Designing a helical minibinder against a phage tail assembly protein

The site on this phage tail assembly protein poses a problem of shape and polarity. Its helices present a largely nonpolar surface, with charged residues at the margins. A binder must cover that surface without crowding it or burying polar groups that lack partners. All structures and outcomes here are model predictions, so experiments might show different effects on binding.

Target sequence: MNPMQPDPAANDSQADASAAAAIAAPDHDDPATHTLDTPLVRGNQTITSITLRKPKSGELRGVSLSDLVSLDVVALSKVLPRISSPMLTEADVAAIDPADLVQLGGIFAGFLMPKAVKSRLASQTA

Starting binder: NNKSESKSSFKARAERLKKELEKILEELIKELKDDPDNEELRIAILVLAGFIRFLKKVIKENS

Computed backbone of the complex, before any changes:
């Protein structure tokens, strides 16, 4: 066994604490930063990392659930510019290396995941 | 530094992520059967299935 690890029974108690924290604090989906494996060069600027924030409901307008199920480059190209820092263009998104796009897509999918399900996912991957 | 190793590492990481998400998807589908009106589970299943499909596509294009 790994004596350096926290007690697994604390995770069961953590389920109640997570619910209390959600009630007491605003949405904890803080911006997430991904360091690009392949920096994005545009003009005089080299972008080495991209920070995504959780989209507001109005920022998802025009992106249907069927588009999200496909998660194709076109759907991401419409949403990522709205929520990225530095601000990306659709052309920038199209130029992102596939490995980096997977990471950014994962961050975005995580923002869409219901909070109760995210708590369960964190439990299972720990 | 190592382009060819970097591409191999990406594929291995993407495959591992895909397999973990497929396990979770199966569990969510079982839970939905017991609670079929659960909109949060429905949304989660759709989002997760979409991301898994995306991973399959990226892995295939880079194999």
């Amino acid at each position: 066994m790994n004596p350096m690890q926290p007690d697994p029974a604390a995770n069961d108690s953590q389920a109640d604490a997570s619910a209390a924290a959600a009630i007491a604090a605003p949405d904890h989906d803080d911006p997430a930063t991904h360091t690009l494996d392949t920096p994005l060069v545009r003009g005089n600027q080299t972008i080495t990392s991209i920070t995504l924030r959780k989209p507001k409901s109005g920022e998802l307008r025009g992106v249907s659930l069927s588009d999200l199920v496909s998660l194709d480059v076109v759907a991401l190209s419409k949403v990522l510019p709205r929520i990225s820092s530095p601000m990306l263009t659709e052309a920038d998104v199209a130029a992102i290396d596939p490995a980096d796009l997977v990471q950014l897509g994962g961050i975005f999918a995580g923002f869409l995941m219901p909070k109760a399900v995210k708590s369960r996912l964190a439990s299972q991957t720990a | 530094n190592n382009k060819s190793e970097s591409k191999s590492s990406f594929k291995a990481r993407a495959e591992r992520l895909k397999k973990e998400l497929e396990k979770i998807l199966e569990e969510l589908i079982k839970e939905l059967k017991d609670d079929p009106d659960n909109e949060e589970l429905r949304i989660a299943i759709l989002v997760l299935a979409g991301f898994i499909r995306f991973l399959k596509k990226v892995i295939k294009e880079n194999s």

The binder's second helix initially lies across target Val102, Gly105, Ala109 and Met113, while its first helix reaches Ala99, Arg120 and Leu121. Each variant is compared with the working design, the best so far. Substitutions are always in the binder, and the partners they touch are in the target.

1. Valine 58, which packs against target Val102 from the second helix, is changed to leucine. Predicted binding improves, and this becomes the working design. Leu58 only brushes Pro98, Leu101 and Val102, while binder Leu46 loses Val69 and binder Phe54 loses Val102. These contacts do not explain the gain, though leucine's greater preference for helices may contribute.

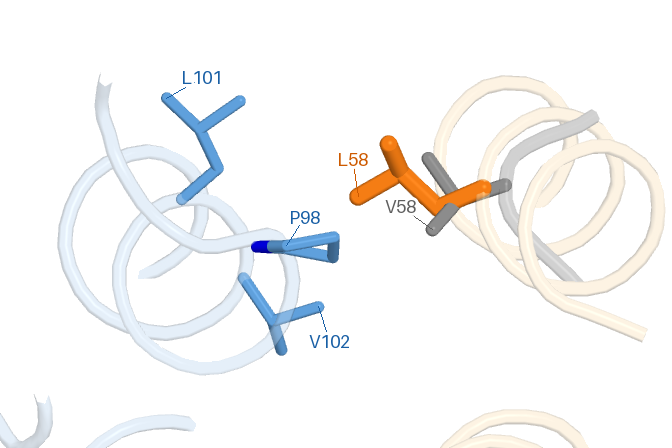
Valine 58 to leucine near Pro98, Leu101 and Val102, with the old side chain gray, the new one orange and target residues blue. These views use one predicted model apiece and draw its polar contacts as dashes; some don't hold up in repeat predictions, and the text doesn't count them.

2. This variant changes arginine 13 to asparagine, isoleucine 24 to tyrosine, glutamate 40 to histidine and leucine 58 to aspartate. Arg13 grazes the region around Asp12, Ile24 packs on Leu121, Glu40 on Pro114, and Leu58 skims Val102. It ranks far worse, with no reliable placement on the target. A carboxylate facing nonpolar residues at position 58 is one plausible cause.

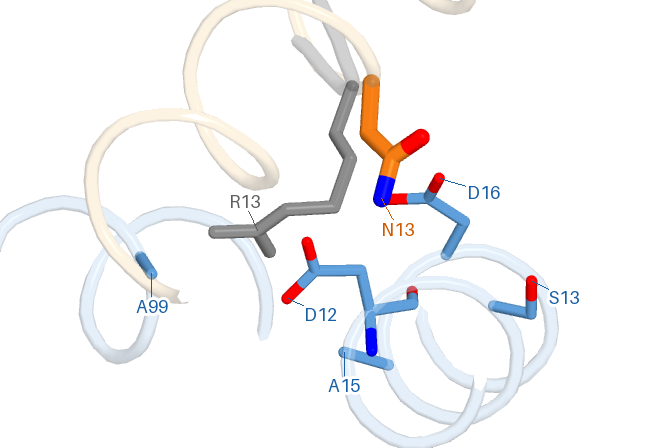
Arginine 13 to asparagine, overlaid on the earlier pose near target Asp12, Asp16 and Ala99.

3. Arginine 16 to proline and glutamate 31 to tryptophan replace salt-bridge partners of target Asp16 and Arg120. They accompany phenylalanine 51 to isoleucine, over Gly105 and Gly106, and leucine 58 to tyrosine, beside Val102. By the model, binding is much less likely, and the pose is uncertain. Proline may disrupt the first helix, but any of these substitutions could contribute.

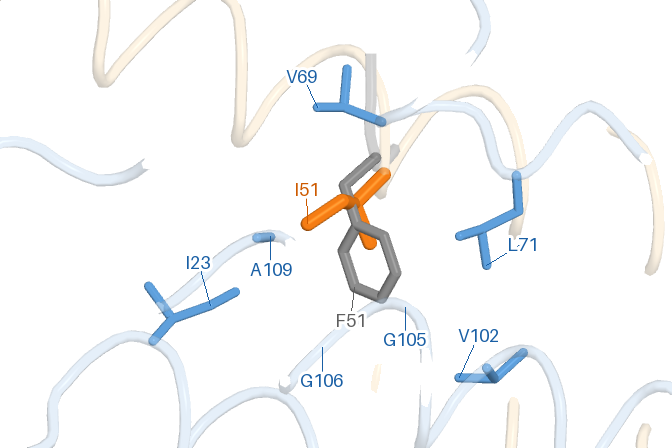
Phenylalanine 51 to isoleucine beside target Ile23, Leu71, Gly105 and Gly106.

4. Leucine 48, in light contact with Met113, becomes tyrosine. Predicted binding falls sharply, and the model finds no convincing arrangement of the complex. The space between the helices probably cannot accommodate a large, rigid ring here.

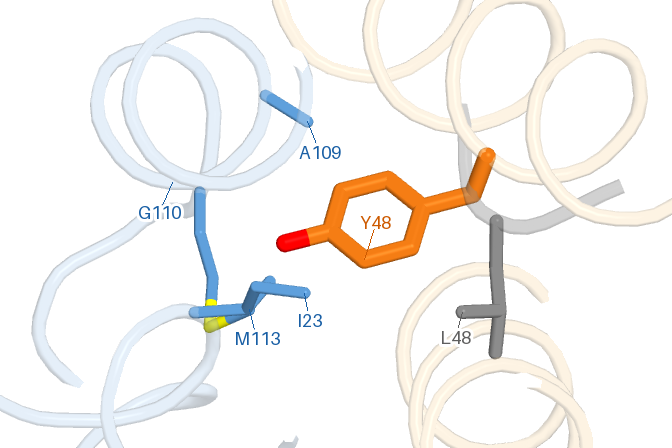
Leucine 48 to tyrosine near target Ile23, Ala109 and Met113.

5. Phenylalanine 51, which rests on Ile23, Leu71, Val102, Gly105 and Gly106, is changed to tyrosine. The variant ranks better and is carried forward. Tyr51 keeps most of that packing and hydrogen-bonds to the Val102 backbone. Binder Phe54 gains Val73 and Gly105, although binder Lys57 loses its salt bridge with Asp72. Glycines leave room for a flat ring to approach the target helix, where the added hydroxyl probably helps by finding a backbone partner.

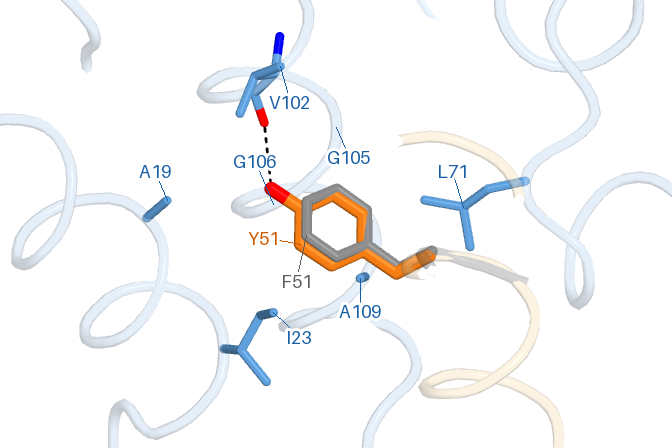
Phenylalanine 51 to tyrosine among target Leu71, Val102, Gly105 and Gly106.

6. On the first helix, glutamate 27 to leucine alters a residue that just reaches Gln124. Predicted binding is essentially unchanged. Leucine makes equally slight contact, suggesting that this position is too peripheral for hydrophobicity to help.

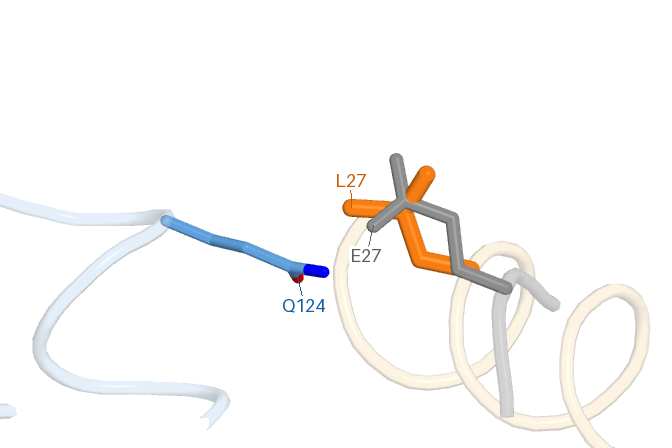
Glutamate 27 to leucine beside target Gln124.

7. Arginine 13, now paired with Asp12, becomes serine, alongside isoleucine 43 to methionine, valine 47 to isoleucine and leucine 48 to threonine. Ile43 packs on Pro114, Val47 on Ala109, Leu112 and Met113, and Leu48 grazes Met113. The ranking hardly moves, so the working design stays. Met43 adds Val69, and positions 47 and 48 keep their partners, but Ser13 loses contact and binder Leu28 leaves Val117. Gains and losses may cancel, or each may be minor.

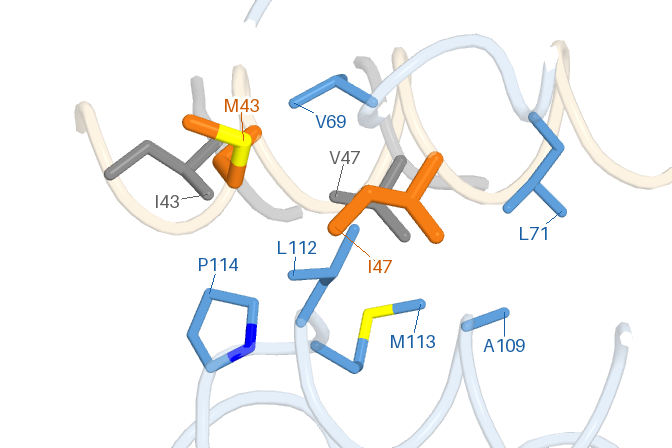
Valine 47 to isoleucine and isoleucine 43 to methionine near target Val69, Leu112, Met113 and Pro114.

8. Near the end of the second helix, asparagine 62 lies against Pro98 and is changed to methionine. The model finds this variant far less likely to bind. Met62 holds no steady contact, and binder Leu58 loses Leu101. The short polar residue may help seat the helix end, though these losses seem small for so large an effect.

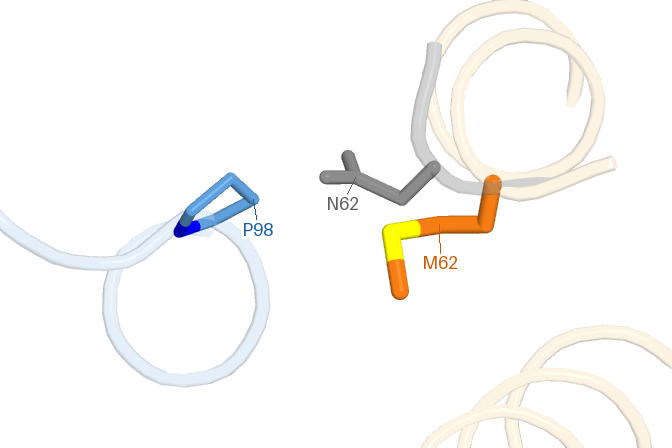
Asparagine 62 to methionine near target Pro98.

9. Arginine 13 to alanine shortens the side chain that forms a salt bridge with Asp12. The variant ranks about level and is not retained. Ala13 has no lasting partner, so the bridge appears dispensable, as ion pairs exposed to water often are.

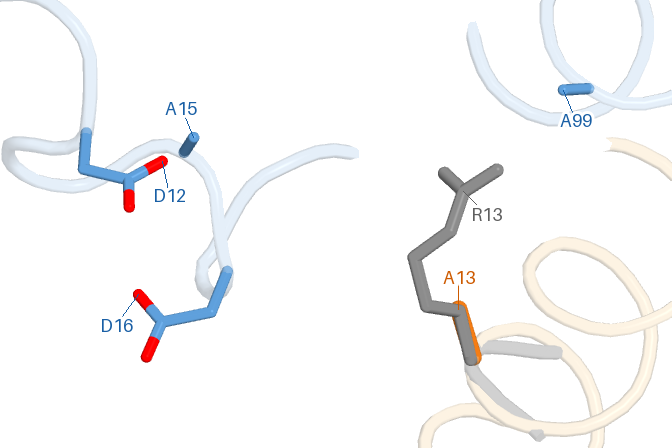
Arginine 13 to alanine near target Asp12 and Asp16.

10. Alanine 44, packed against Val117, becomes leucine. Predicted binding is reduced. Leu44 reaches Met113 and Leu121 as well, but binder Leu28 loses Val117. The extra bulk probably crowds a snug junction, so broader contact need not mean a better fit.

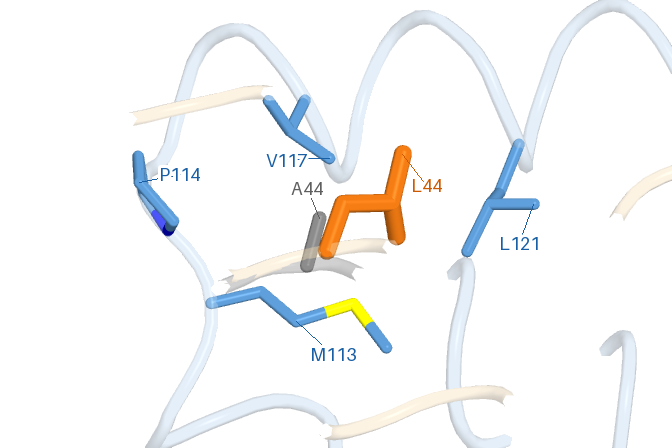
Alanine 44 to leucine among target Met113, Val117 and Leu121.

11. The substitutions are arginine 13 to histidine, arginine 16 to glutamine, leucine 41 to isoleucine and leucine 58 to phenylalanine. Both arginines lie near Asp12, Leu41 brushes Val117 and Arg120, and Leu58 packs on Leu101 and Val102. The result ranks much worse and lacks a dependable pose. As in variant 3, an aromatic ring at 58 coincides with loss of Arg16, and their effects cannot be separated.

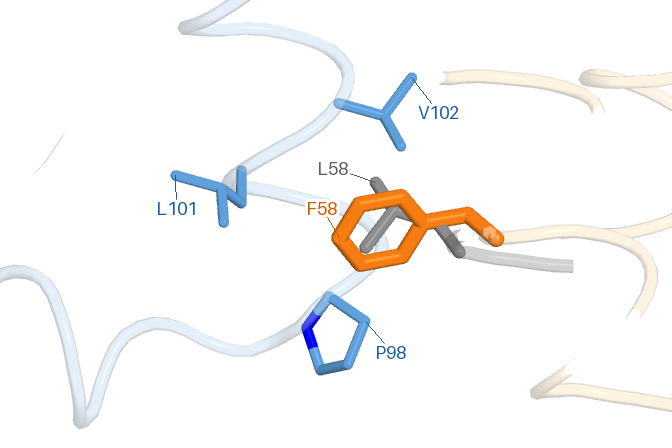
Leucine 58 to phenylalanine near target Pro98, Leu101 and Val102.

12. Phenylalanine 10, covering Pro98, Ala99 and Val102, becomes leucine. With it come arginine 13 to asparagine, glutamate 27 to phenylalanine and glutamate 40 to aspartate, at contacts with Asp12, Gln124 and Pro114 respectively. Predicted binding is greatly reduced. Phe27 packs on Leu121 and Gln124, but Leu10 keeps only Ala99, and binder Phe54 loses Val73, Leu76 and Gly105. Poorer packing by positions 10 and 54 is a likely explanation.

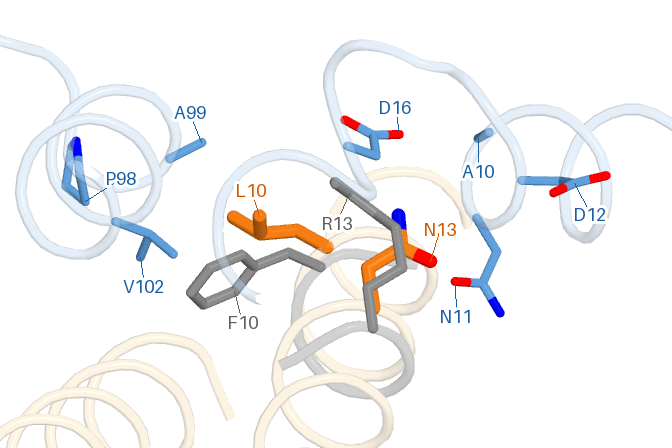
Phenylalanine 10 to leucine and arginine 13 to asparagine near target Asp12, Pro98, Ala99 and Val102.

13. Glutamate 40, lying against Pro114, is changed to aspartate on its own. The model sees little difference, and the working design stands. Asp40 keeps Pro114, and binder Glu31 gains a hydrogen bond to Gln124. Either acid seems to suit this edge.

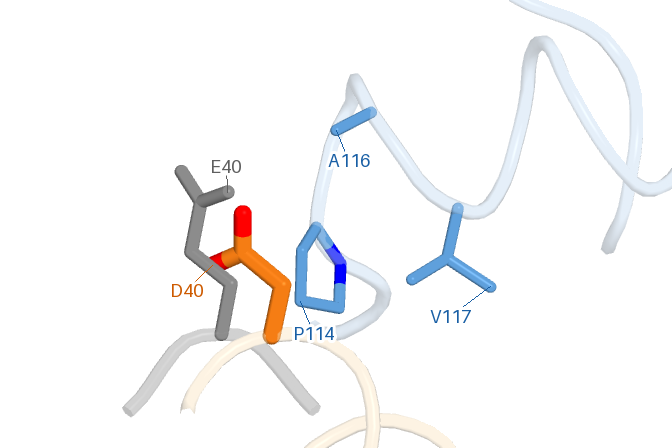
Glutamate 40 to aspartate beside target Pro114.

14. Glutamate 27, still at the fringe of Gln124, becomes serine. Binding is about as likely as before, by the model. Ser27 hydrogen-bonds to Gln124, but this probably just replaces bonds to water, and the substitution is not kept.

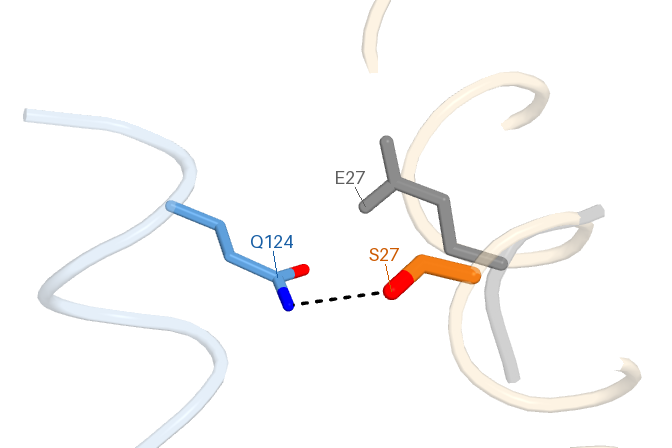
Glutamate 27 to serine beside target Gln124.

15. This variant combines leucine 21 to valine, glutamate 40 to aspartate, valine 47 to isoleucine and leucine 55 to isoleucine. Leu21 grazes Ile23, Glu40 meets Pro114, Val47 sits on Ala109, Leu112 and Met113, and Leu55 on Val102. It ranks better and becomes the working design. Ile47 adds Val69, while Ile55 eases away from Val102. Elsewhere, binder Arg13 pairs with Asp37, Ala44 gains Met113 and Leu48 gains Ile23. Small packing adjustments may act together, since Asp40 alone and Ile47 in variant 7 bring no gain.

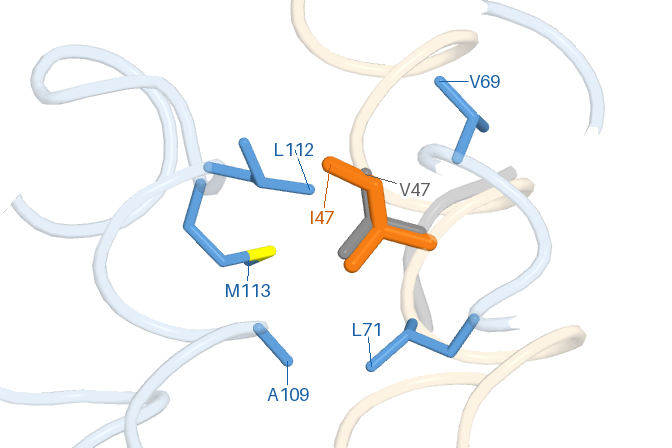
Valine 47 to isoleucine among target Val69, Ala109, Leu112 and Met113.

16. Asparagine 2 to leucine, in a loop with no steady partner, joins glutamate 20 to glutamine, leucine 28 to phenylalanine and isoleucine 43 to methionine. Glu20 brushes Ala20, Leu28 packs on Val117 and Leu121, and Ile43 on Pro114. Predicted binding is improved, and all are carried forward. Phe28 keeps the same partners, Met43 adds Val69 and Gln20 skims Asp16, Ala17 and Ala20, though binder Tyr51 loses a hydrogen bond to the Gly106 backbone. Fuller nonpolar coverage or less negative charge near Asp16 could be responsible.

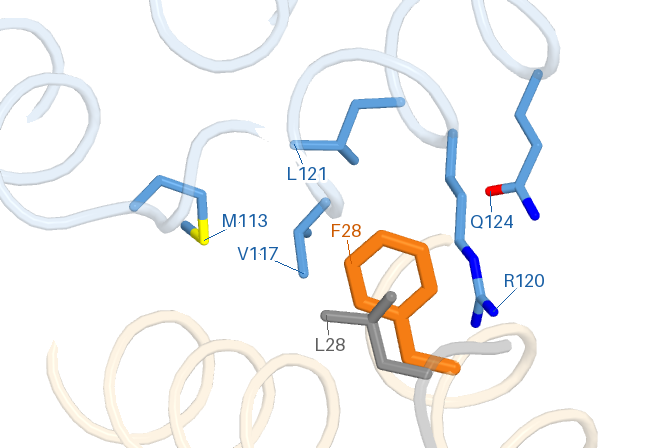
Leucine 28 to phenylalanine near target Val117, Arg120 and Leu121.

17. Leucine 41, at the margin of Val117 and Arg120, becomes glutamine. The ranking holds roughly steady, leaving the working design in place. Gln41 makes no persistent contact, implying that the leucine adds little to the interface.

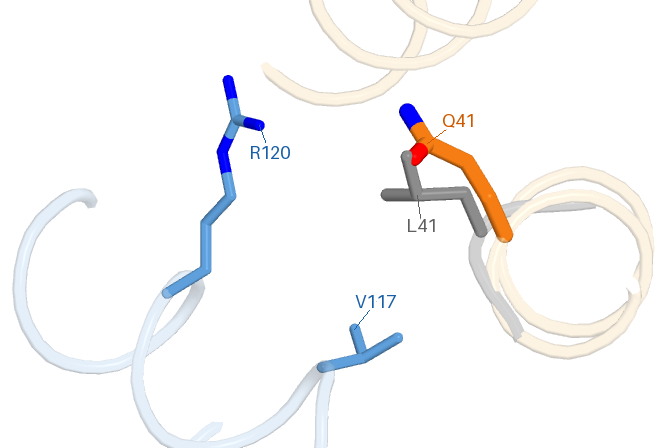
Leucine 41 to glutamine near target Val117 and Arg120.

18. Glutamate 31, bonded to Arg120 and Gln124, becomes glutamine, together with alanine 44 to tryptophan, isoleucine 47 to valine and phenylalanine 54 to leucine. Ala44 touches Val117, Ile47 the patch around Leu112, and Phe54 spans Leu71, Val73, Leu76, Leu101 and Gly105. The variant is less likely to bind, by the model. Trp44 spreads from Met113 to Lys118 and hydrogen-bonds to the Pro114 backbone, but Gln31 loses the salt bridge and Leu54 keeps only Leu71. These losses, or crowding at 44, may outweigh the new contacts.

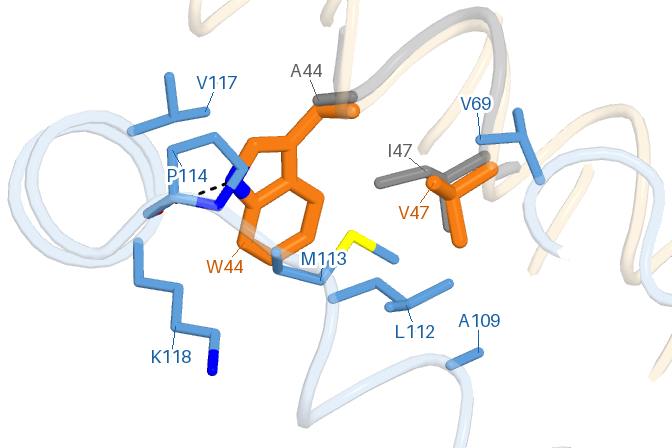
Isoleucine 47 to valine and alanine 44 to tryptophan near target Leu112, Met113, Pro114 and Val117.

19. Phenylalanine 10 to tryptophan, aspartate 40 to histidine, leucine 46 to phenylalanine and isoleucine 55 to phenylalanine all introduce aromatic rings. Phe10 covers Pro98, Ala99 and Val102, Asp40 meets Pro114, and Leu46 and Ile55 graze Val69 and Val102 respectively. The variant ranks far worse. Phe46 and Phe55 pack more fully, yet Trp10 retains only Ala99 and binder Phe54 loses Leu71. The combined bulk may unsettle the existing fit.

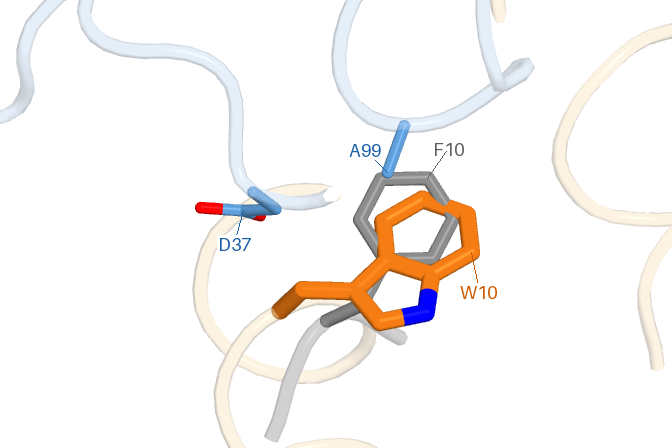
Phenylalanine 10 to tryptophan near target Asp37 and Ala99, with the old binder overlaid on the new pose.

Variant 16 is the best design overall. It ranks far better than the start, and its interface is predicted with confidence.

Final binder: NLKSESKSSFKARAERLKKQVEKILEEFIKELKDDPDNEDLRMAILILAGYIRFIKKLIKENS

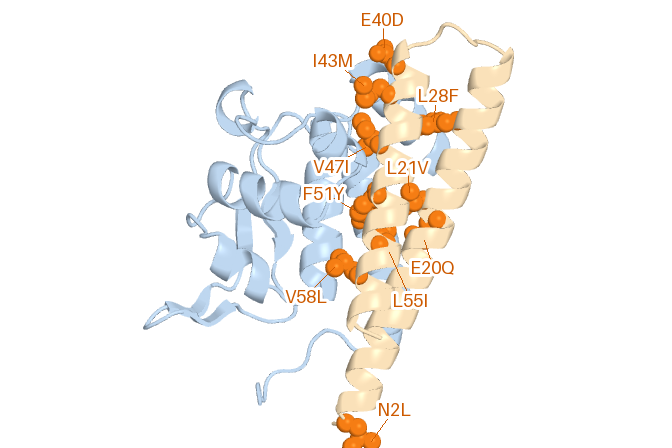
The final complex, with the target pale blue, the binder pale orange and side chains that differ from the start as orange spheres.

The predictions favor a continuous, closely fitted nonpolar face. Binder Tyr51 lies over target Gly105 and Gly106 and bonds to the Val102 backbone, while Leu58 covers Leu101 and Val102. Phenylalanine appears to suit position 54, against Leu71, Val73 and Leu76, and position 10, against Pro98 and Ala99, although neither is varied alone. Binder Met43 and Ile47 cover Val69 and the stretch from Ala109 to Pro114, and Ile24 and Phe28 cover Leu121. At the rim, Glu31 pairs with target Arg120, and Asn62 is preferred to methionine beside Pro98.

Binder positions 13, 27 and 41 tolerate the single substitutions tried. The predictions argue against enlarging Ala44 or placing a bulky ring at 48 and, less directly, against a charged or aromatic residue at 58.